A minibinder against a Halosolutus universal stress protein

The binder covers a largely hydrophobic surface near the C-terminus of a universal stress protein from Halosolutus, made up of a strand, the helices and loops beside it, and the chain's tail. All structures and binding outcomes here are computed predictions, and none has been tested experimentally.

Target: MDTILVPVPGHDKWSKETAEVLADIETDPEVFLLYTFTDEDVSTTSDNLGQSPESVDLDELASRKSAVRMASRALETAGIETNVVGASGDEDRGDAILSTIDDVDADRAYIFSRKRSPVGKAVFGSAIQDVLFESPVPIVVVPLAAV

Starting binder, 91 residues: SKEEIIIEAAEKFIEKIQEKLDELGNKALTIYNRPGNSSKALFLVKFAVDLFGDYLTKEDIQELIDILKVAAEEDPEFNDVIKELEKIKAQ

At the outset, a binder loop runs along the target's strand, with T30 and Y32 making backbone hydrogen bonds to target I139 and V141. The binder's second helix lies alongside, with K40 and F43 at the target's tail, F47 against P143, and L51, F52 and Y55 against F124, L132 and F133. Each design is built on, and compared with, the best so far, called the template. All mutations are in the binder.

The first design, P35L with D80L, is predicted to bind worse. Loop residue P35 only grazes target A146, and D80, in the fourth helix, has no lasting contact. The variant cannot be placed with confidence, which such sparse contacts do not explain.

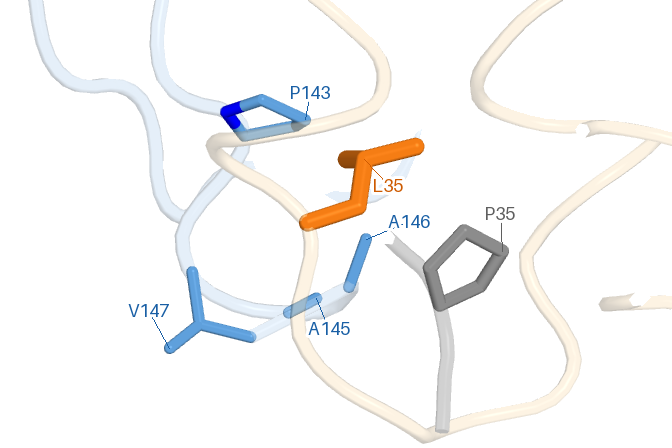
P35L overlaid on the template's pose near target P143 and A145 to V147, with the old side chain gray, the new one orange and target residues blue. The close-ups each come from a single predicted structure, whose polar contacts are dashed; a bond that most other predictions lack is treated as absent in the text.

With I6V, F13L and F43I, predicted binding is stronger, and this becomes the template. Positions 6 and 13, in the first helix, stay off the target. I43 keeps the phenylalanine's contacts with target A145 and A146 and adds R116 as the pose shifts. A compact aliphatic group may suit that spot, though the credit cannot be divided among the mutations.

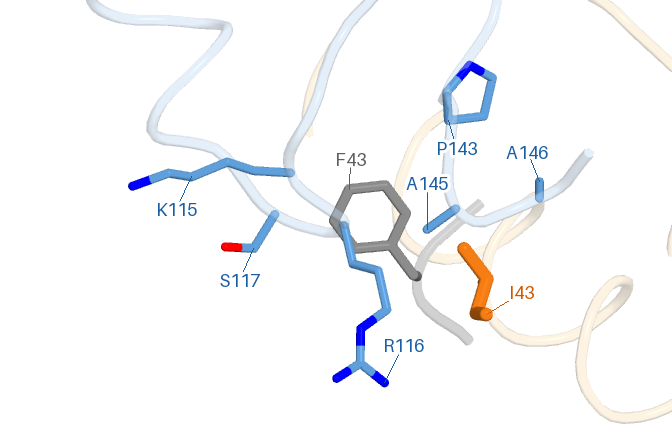
F43I beside target R116, A145 and A146.

N26H, I43M and L44A together weaken predicted binding, and the pose becomes uncertain. In the template, N26 touches target F133, I43 lies against R116 and the tail, and L44 meets P143. Shortening L44 or making position 43 more flexible could loosen the helix's fit.

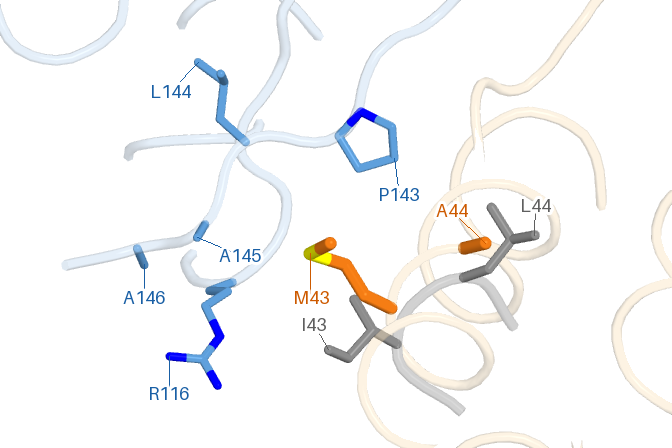
I43M and L44A near target R116, P143 and A146.

T30L with L44R is predicted to bind better and takes over as the template. Neither new side chain holds a steady contact here, but the binder shifts. Positions 28, 30 and 32 lose their backbone bonds to the target's strand, position 44 leaves P143, and Y32 leaves V142. Binder K27 now hydrogen-bonds to the backbone of target L132 and S135. The gain seems to come from reseating the loop.

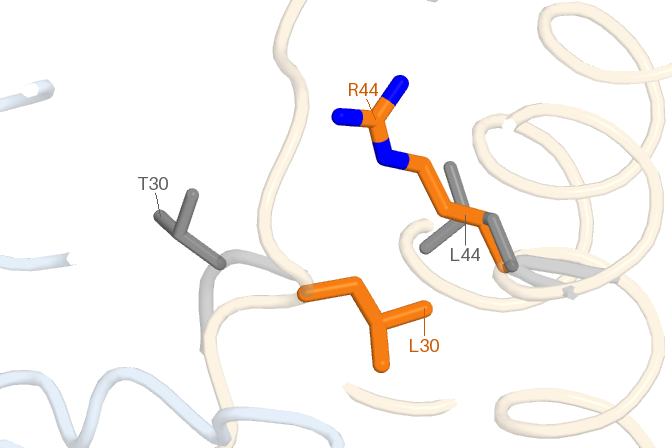
T30L and L44R, with the old binder overlaid on the new pose.

Combining L30T with D50E makes predicted binding much weaker, with no reliable placement. L30 has no steady contact, while D50 lies against target K121 and A122. Glutamate keeps the charge but reaches farther, and restoring threonine may unsettle the new loop arrangement; either could be responsible.

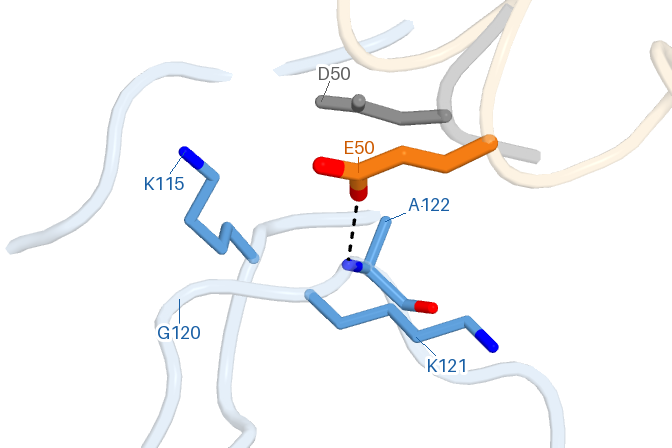
D50E near target K115, K121 and A122.

The design carrying L24K, L30T and G53K is predicted to bind far worse, again without a trustworthy pose. L24 just brushes target F133, and the other two positions make no regular contact. L30T is shared with the previous design, which casts suspicion on it without isolating it.

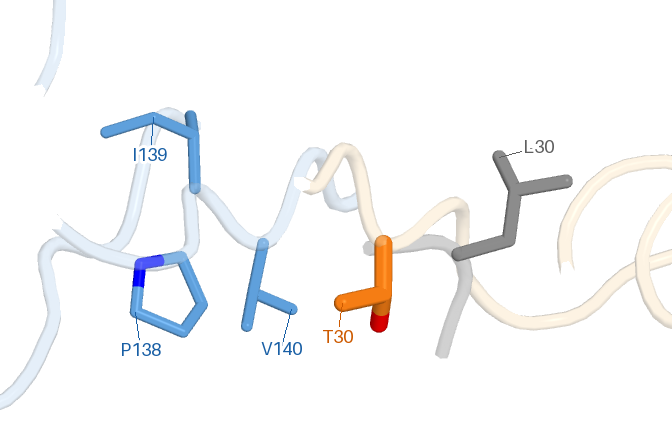
L30T beside target P138, I139 and V140.

L51A alone makes predicted binding much stronger and is carried into the template. In the second helix, leucine touches target A122, V123 and F124, whereas alanine touches only V123. Binder D50 and F47 give up contacts with K121 and V142, respectively, but N26 and A28 gain target L132, and Y32 regains V142. The leucine probably acts as a wedge, and trimming it lets the binder's loop settle against the target.

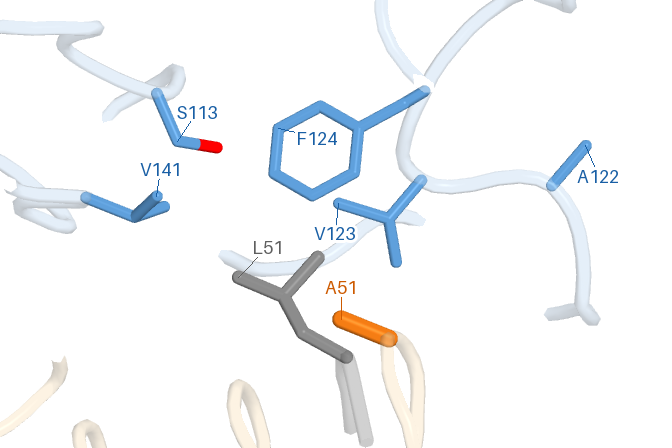
L51A near target A122, V123 and F124.

For G25V with N33H, predicted binding falls sharply and no dependable pose emerges. Both loop positions are peripheral, G25 near target L132 and F133, and N33 near D24 and I25. Valine may restrict a turn that glycine allows.

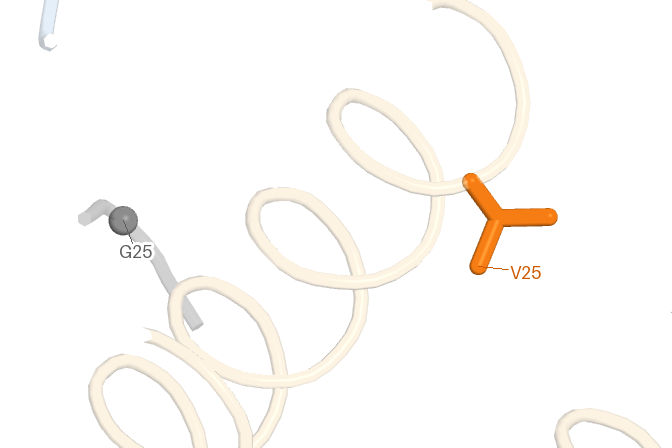
G25V overlaid on the template's pose.

Y32E on its own is predicted to bind much worse. The tyrosine rests among target I25, V140, V142 and V147, and with glutamate the binder has no convincing position. A charged carboxylate is presumably a poor substitute for a ring in this nonpolar patch.

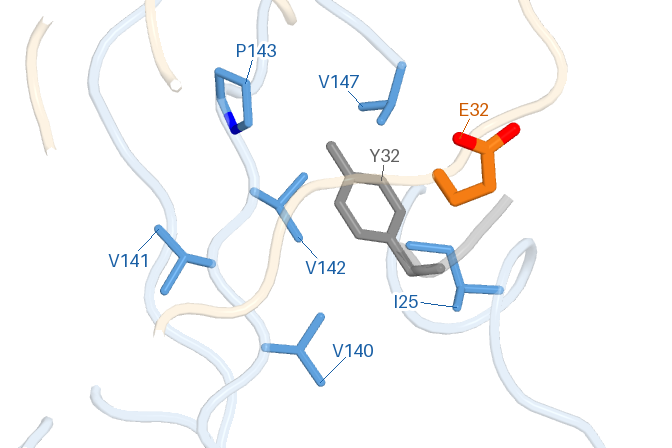
Y32E overlaid on the template's pose among target I25, V140, V142 and V147.

L24A with A28S gives much weaker predicted binding. Position 24 still skims target F133, but S28 only grazes L132, I139 and V141, where alanine sat firmly against L132. Binder F47 picks up R116, while N26 loses L132 and Y32 loses V142. A hydroxyl may be unwelcome among these aliphatic residues, though L24A could contribute.

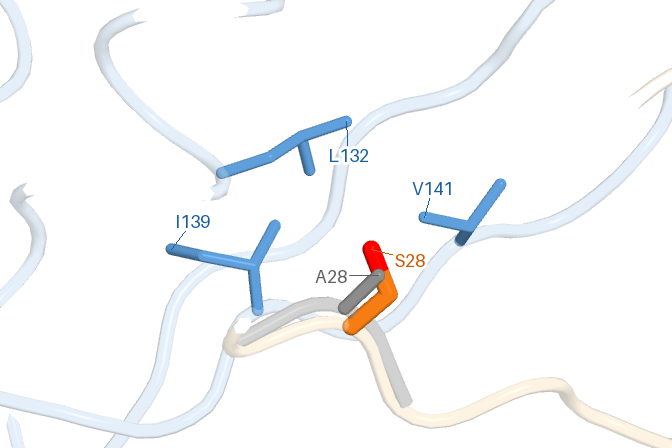
A28S beside target L132, I139 and V141.

Next, L24I, N26D and N33S greatly reduce predicted binding and leave the pose unresolved. N26 has the most contact of the three, lying against target L132 and F133, so a negative charge there is a plausible cause.

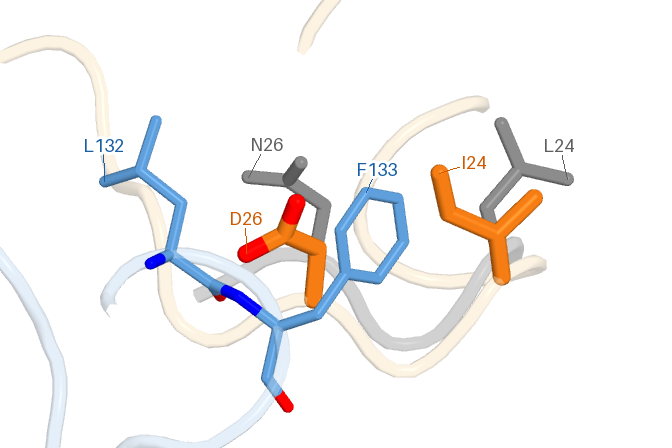
N26D and L24I overlaid on the template's pose near target L132 and F133.

A28I, L29N and Y32M yield a design predicted to bind far worse, with no settled placement. Besides the contacts of A28 and Y32, this puts L29 at risk: its side chain covers target P138 and V140, and its backbone pairs with I139 and V141. Asparagine would offer a polar group to that hydrophobic surface, and isoleucine may crowd L132.

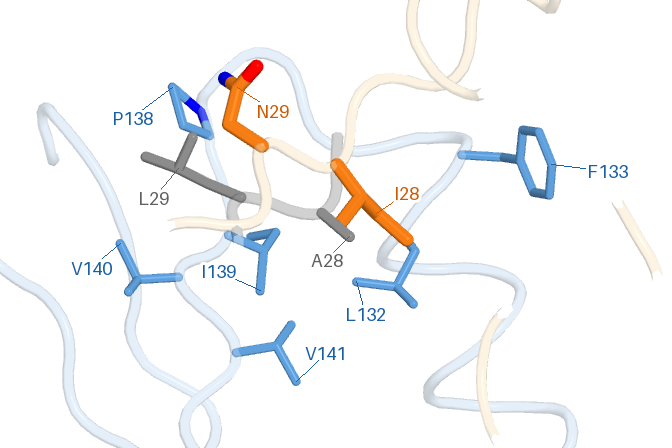
L29N and A28I overlaid on the template's pose along target L132 and P138 to V141.

Predicted binding is much weaker with Y32F, F52Y and Y55L. F32 holds none of the tyrosine's contacts, Y52 keeps target F124 but loses L132, and L55 no longer reaches F133. Binder A28 also leaves L132, and new contacts from I31 to target I25 and from R44 to P143 do not compensate. Even conservative swaps, taken together, appear to disturb the fit.

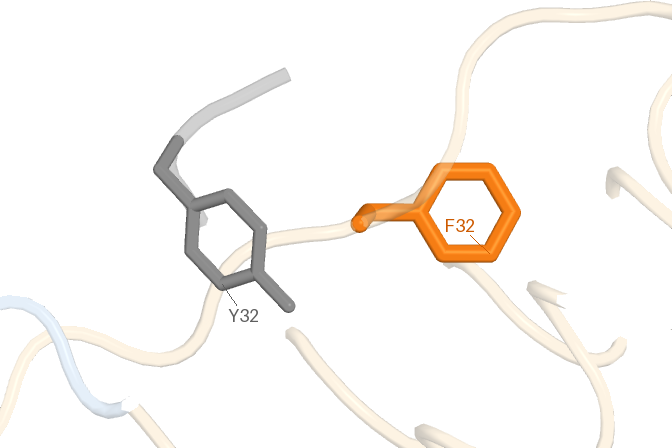
Y32F, with the old binder overlaid on the new pose.

G25V, I43V and A51Y are predicted to weaken binding greatly, and the pose is indeterminate. Valine shortens the side chain facing target A145 and A146, while tyrosine puts bulk back against V123. Crowding at 51 would agree with the L51A result, but G25V has also appeared in a much weaker prediction.

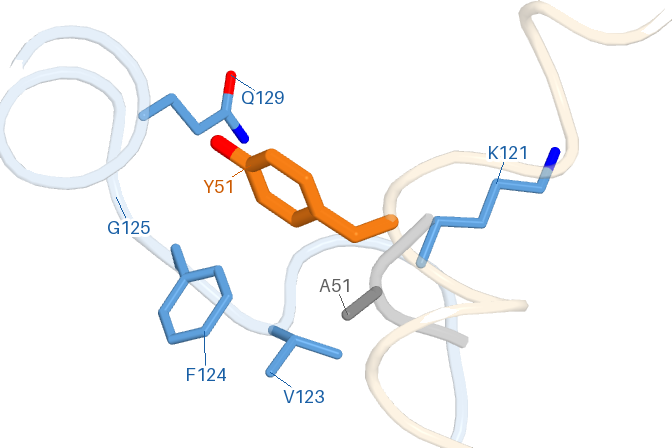
A51Y overlaid on the template's pose near target K121, V123 and F124.

With G25R, D50M and Y55E, the binder is predicted to bind far worse and cannot be reliably positioned. G25 is peripheral, and D50 now only skirts the target loop from S117 to V123. Replacing Y55 with an acid removes an aromatic partner for target F133, which may matter more.

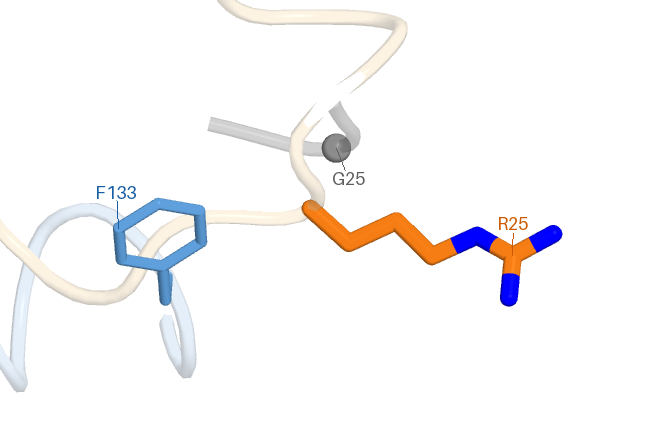
G25R overlaid on the template's pose near target F133.

L24F, A28E and L29A bring a large drop in predicted binding, with no credible pose. L24 is marginal to the interface, but glutamate at 28 would put charge against target L132, and alanine at 29 would cover less of P138 and V140.

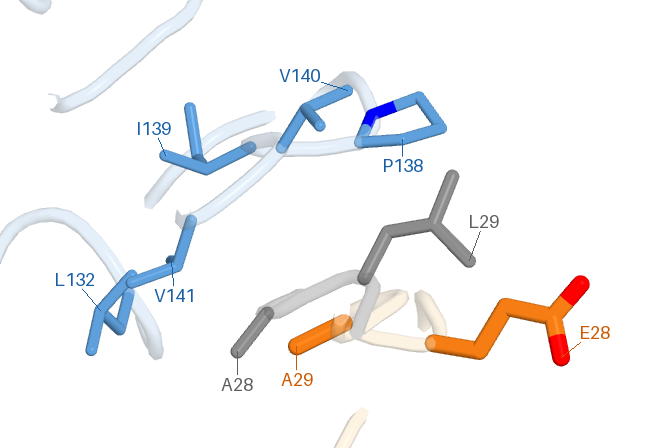
L29A and A28E overlaid on the template's pose near target L132, P138 and V140.

The single reversion R44L is predicted to bind much worse, and confidence in the pose disappears. In this template, R44 lies against target A146 and hydrogen-bonds to its backbone, which a leucine side chain cannot do. Leucine is accommodated in the earlier poses, so the need for arginine probably depends on how the binder now sits.

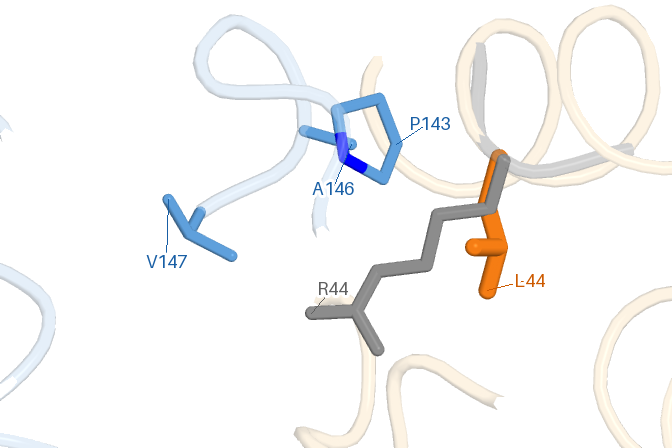
R44L overlaid on the template's pose near target P143, A146 and V147.

A28G alone leaves predicted binding far weaker. Glycine loses alanine's contact with target L132 and only brushes P138 and I139. Binder N26 also loses L132, although A51 gains F124. The methyl group likely both fills a small space and steadies the loop.

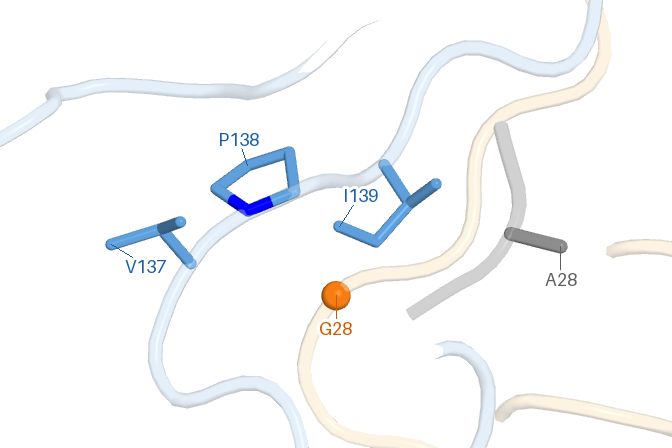
A28G near target V137, P138 and I139, with the old binder overlaid on the new pose.

The best design overall is the template reached with L51A, which carries I6V, F13L, T30L, F43I, L44R and L51A. It is predicted to bind far better than the starting binder, with a confidently modelled interface.

Final binder: SKEEIVIEAAEKLIEKIQEKLDELGNKALLIYNRPGNSSKALIRVKFAVDAFGDYLTKEDIQELIDILKVAAEEDPEFNDVIKELEKIKAQ

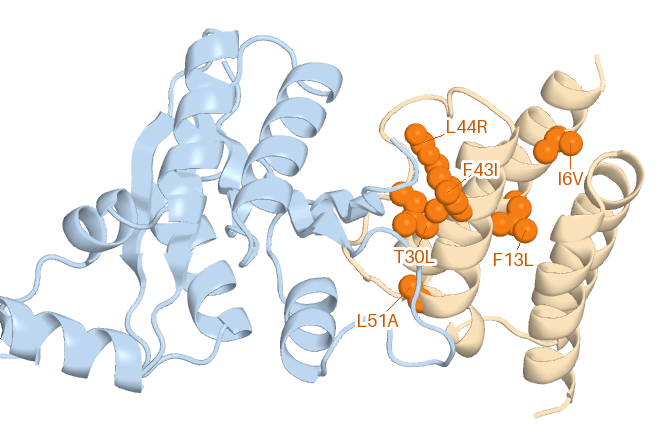
The final complex, with the target pale blue, the binder pale orange and the side chains that differ from the start as orange spheres.

The predictions favor a binder loop that pairs with the target's backbone, through K27 to L132 and I139 and through L29 to I139 and V141. That loop does best with alanine at 28 against target L132, leucine at 29 over P138 and V140, and tyrosine at 32 among I25, V140, V142 and V147. On the helix, the favored arrangement has K40 and R44 donating hydrogen bonds to the backbone of the target's tail, I43 beside them, a small residue at 51 against V123, and aromatics at 47, 52 and 55 covering the surface around F124, L132, F133 and P143.

The clearest things to avoid, each shown by a single mutation, are glycine at 28, glutamate at 32, and leucine at 44 or 51 in this pose. Combined mutations also argue, less firmly, against replacing G25 or L30 and against placing polar or charged groups on the target's hydrophobic patches.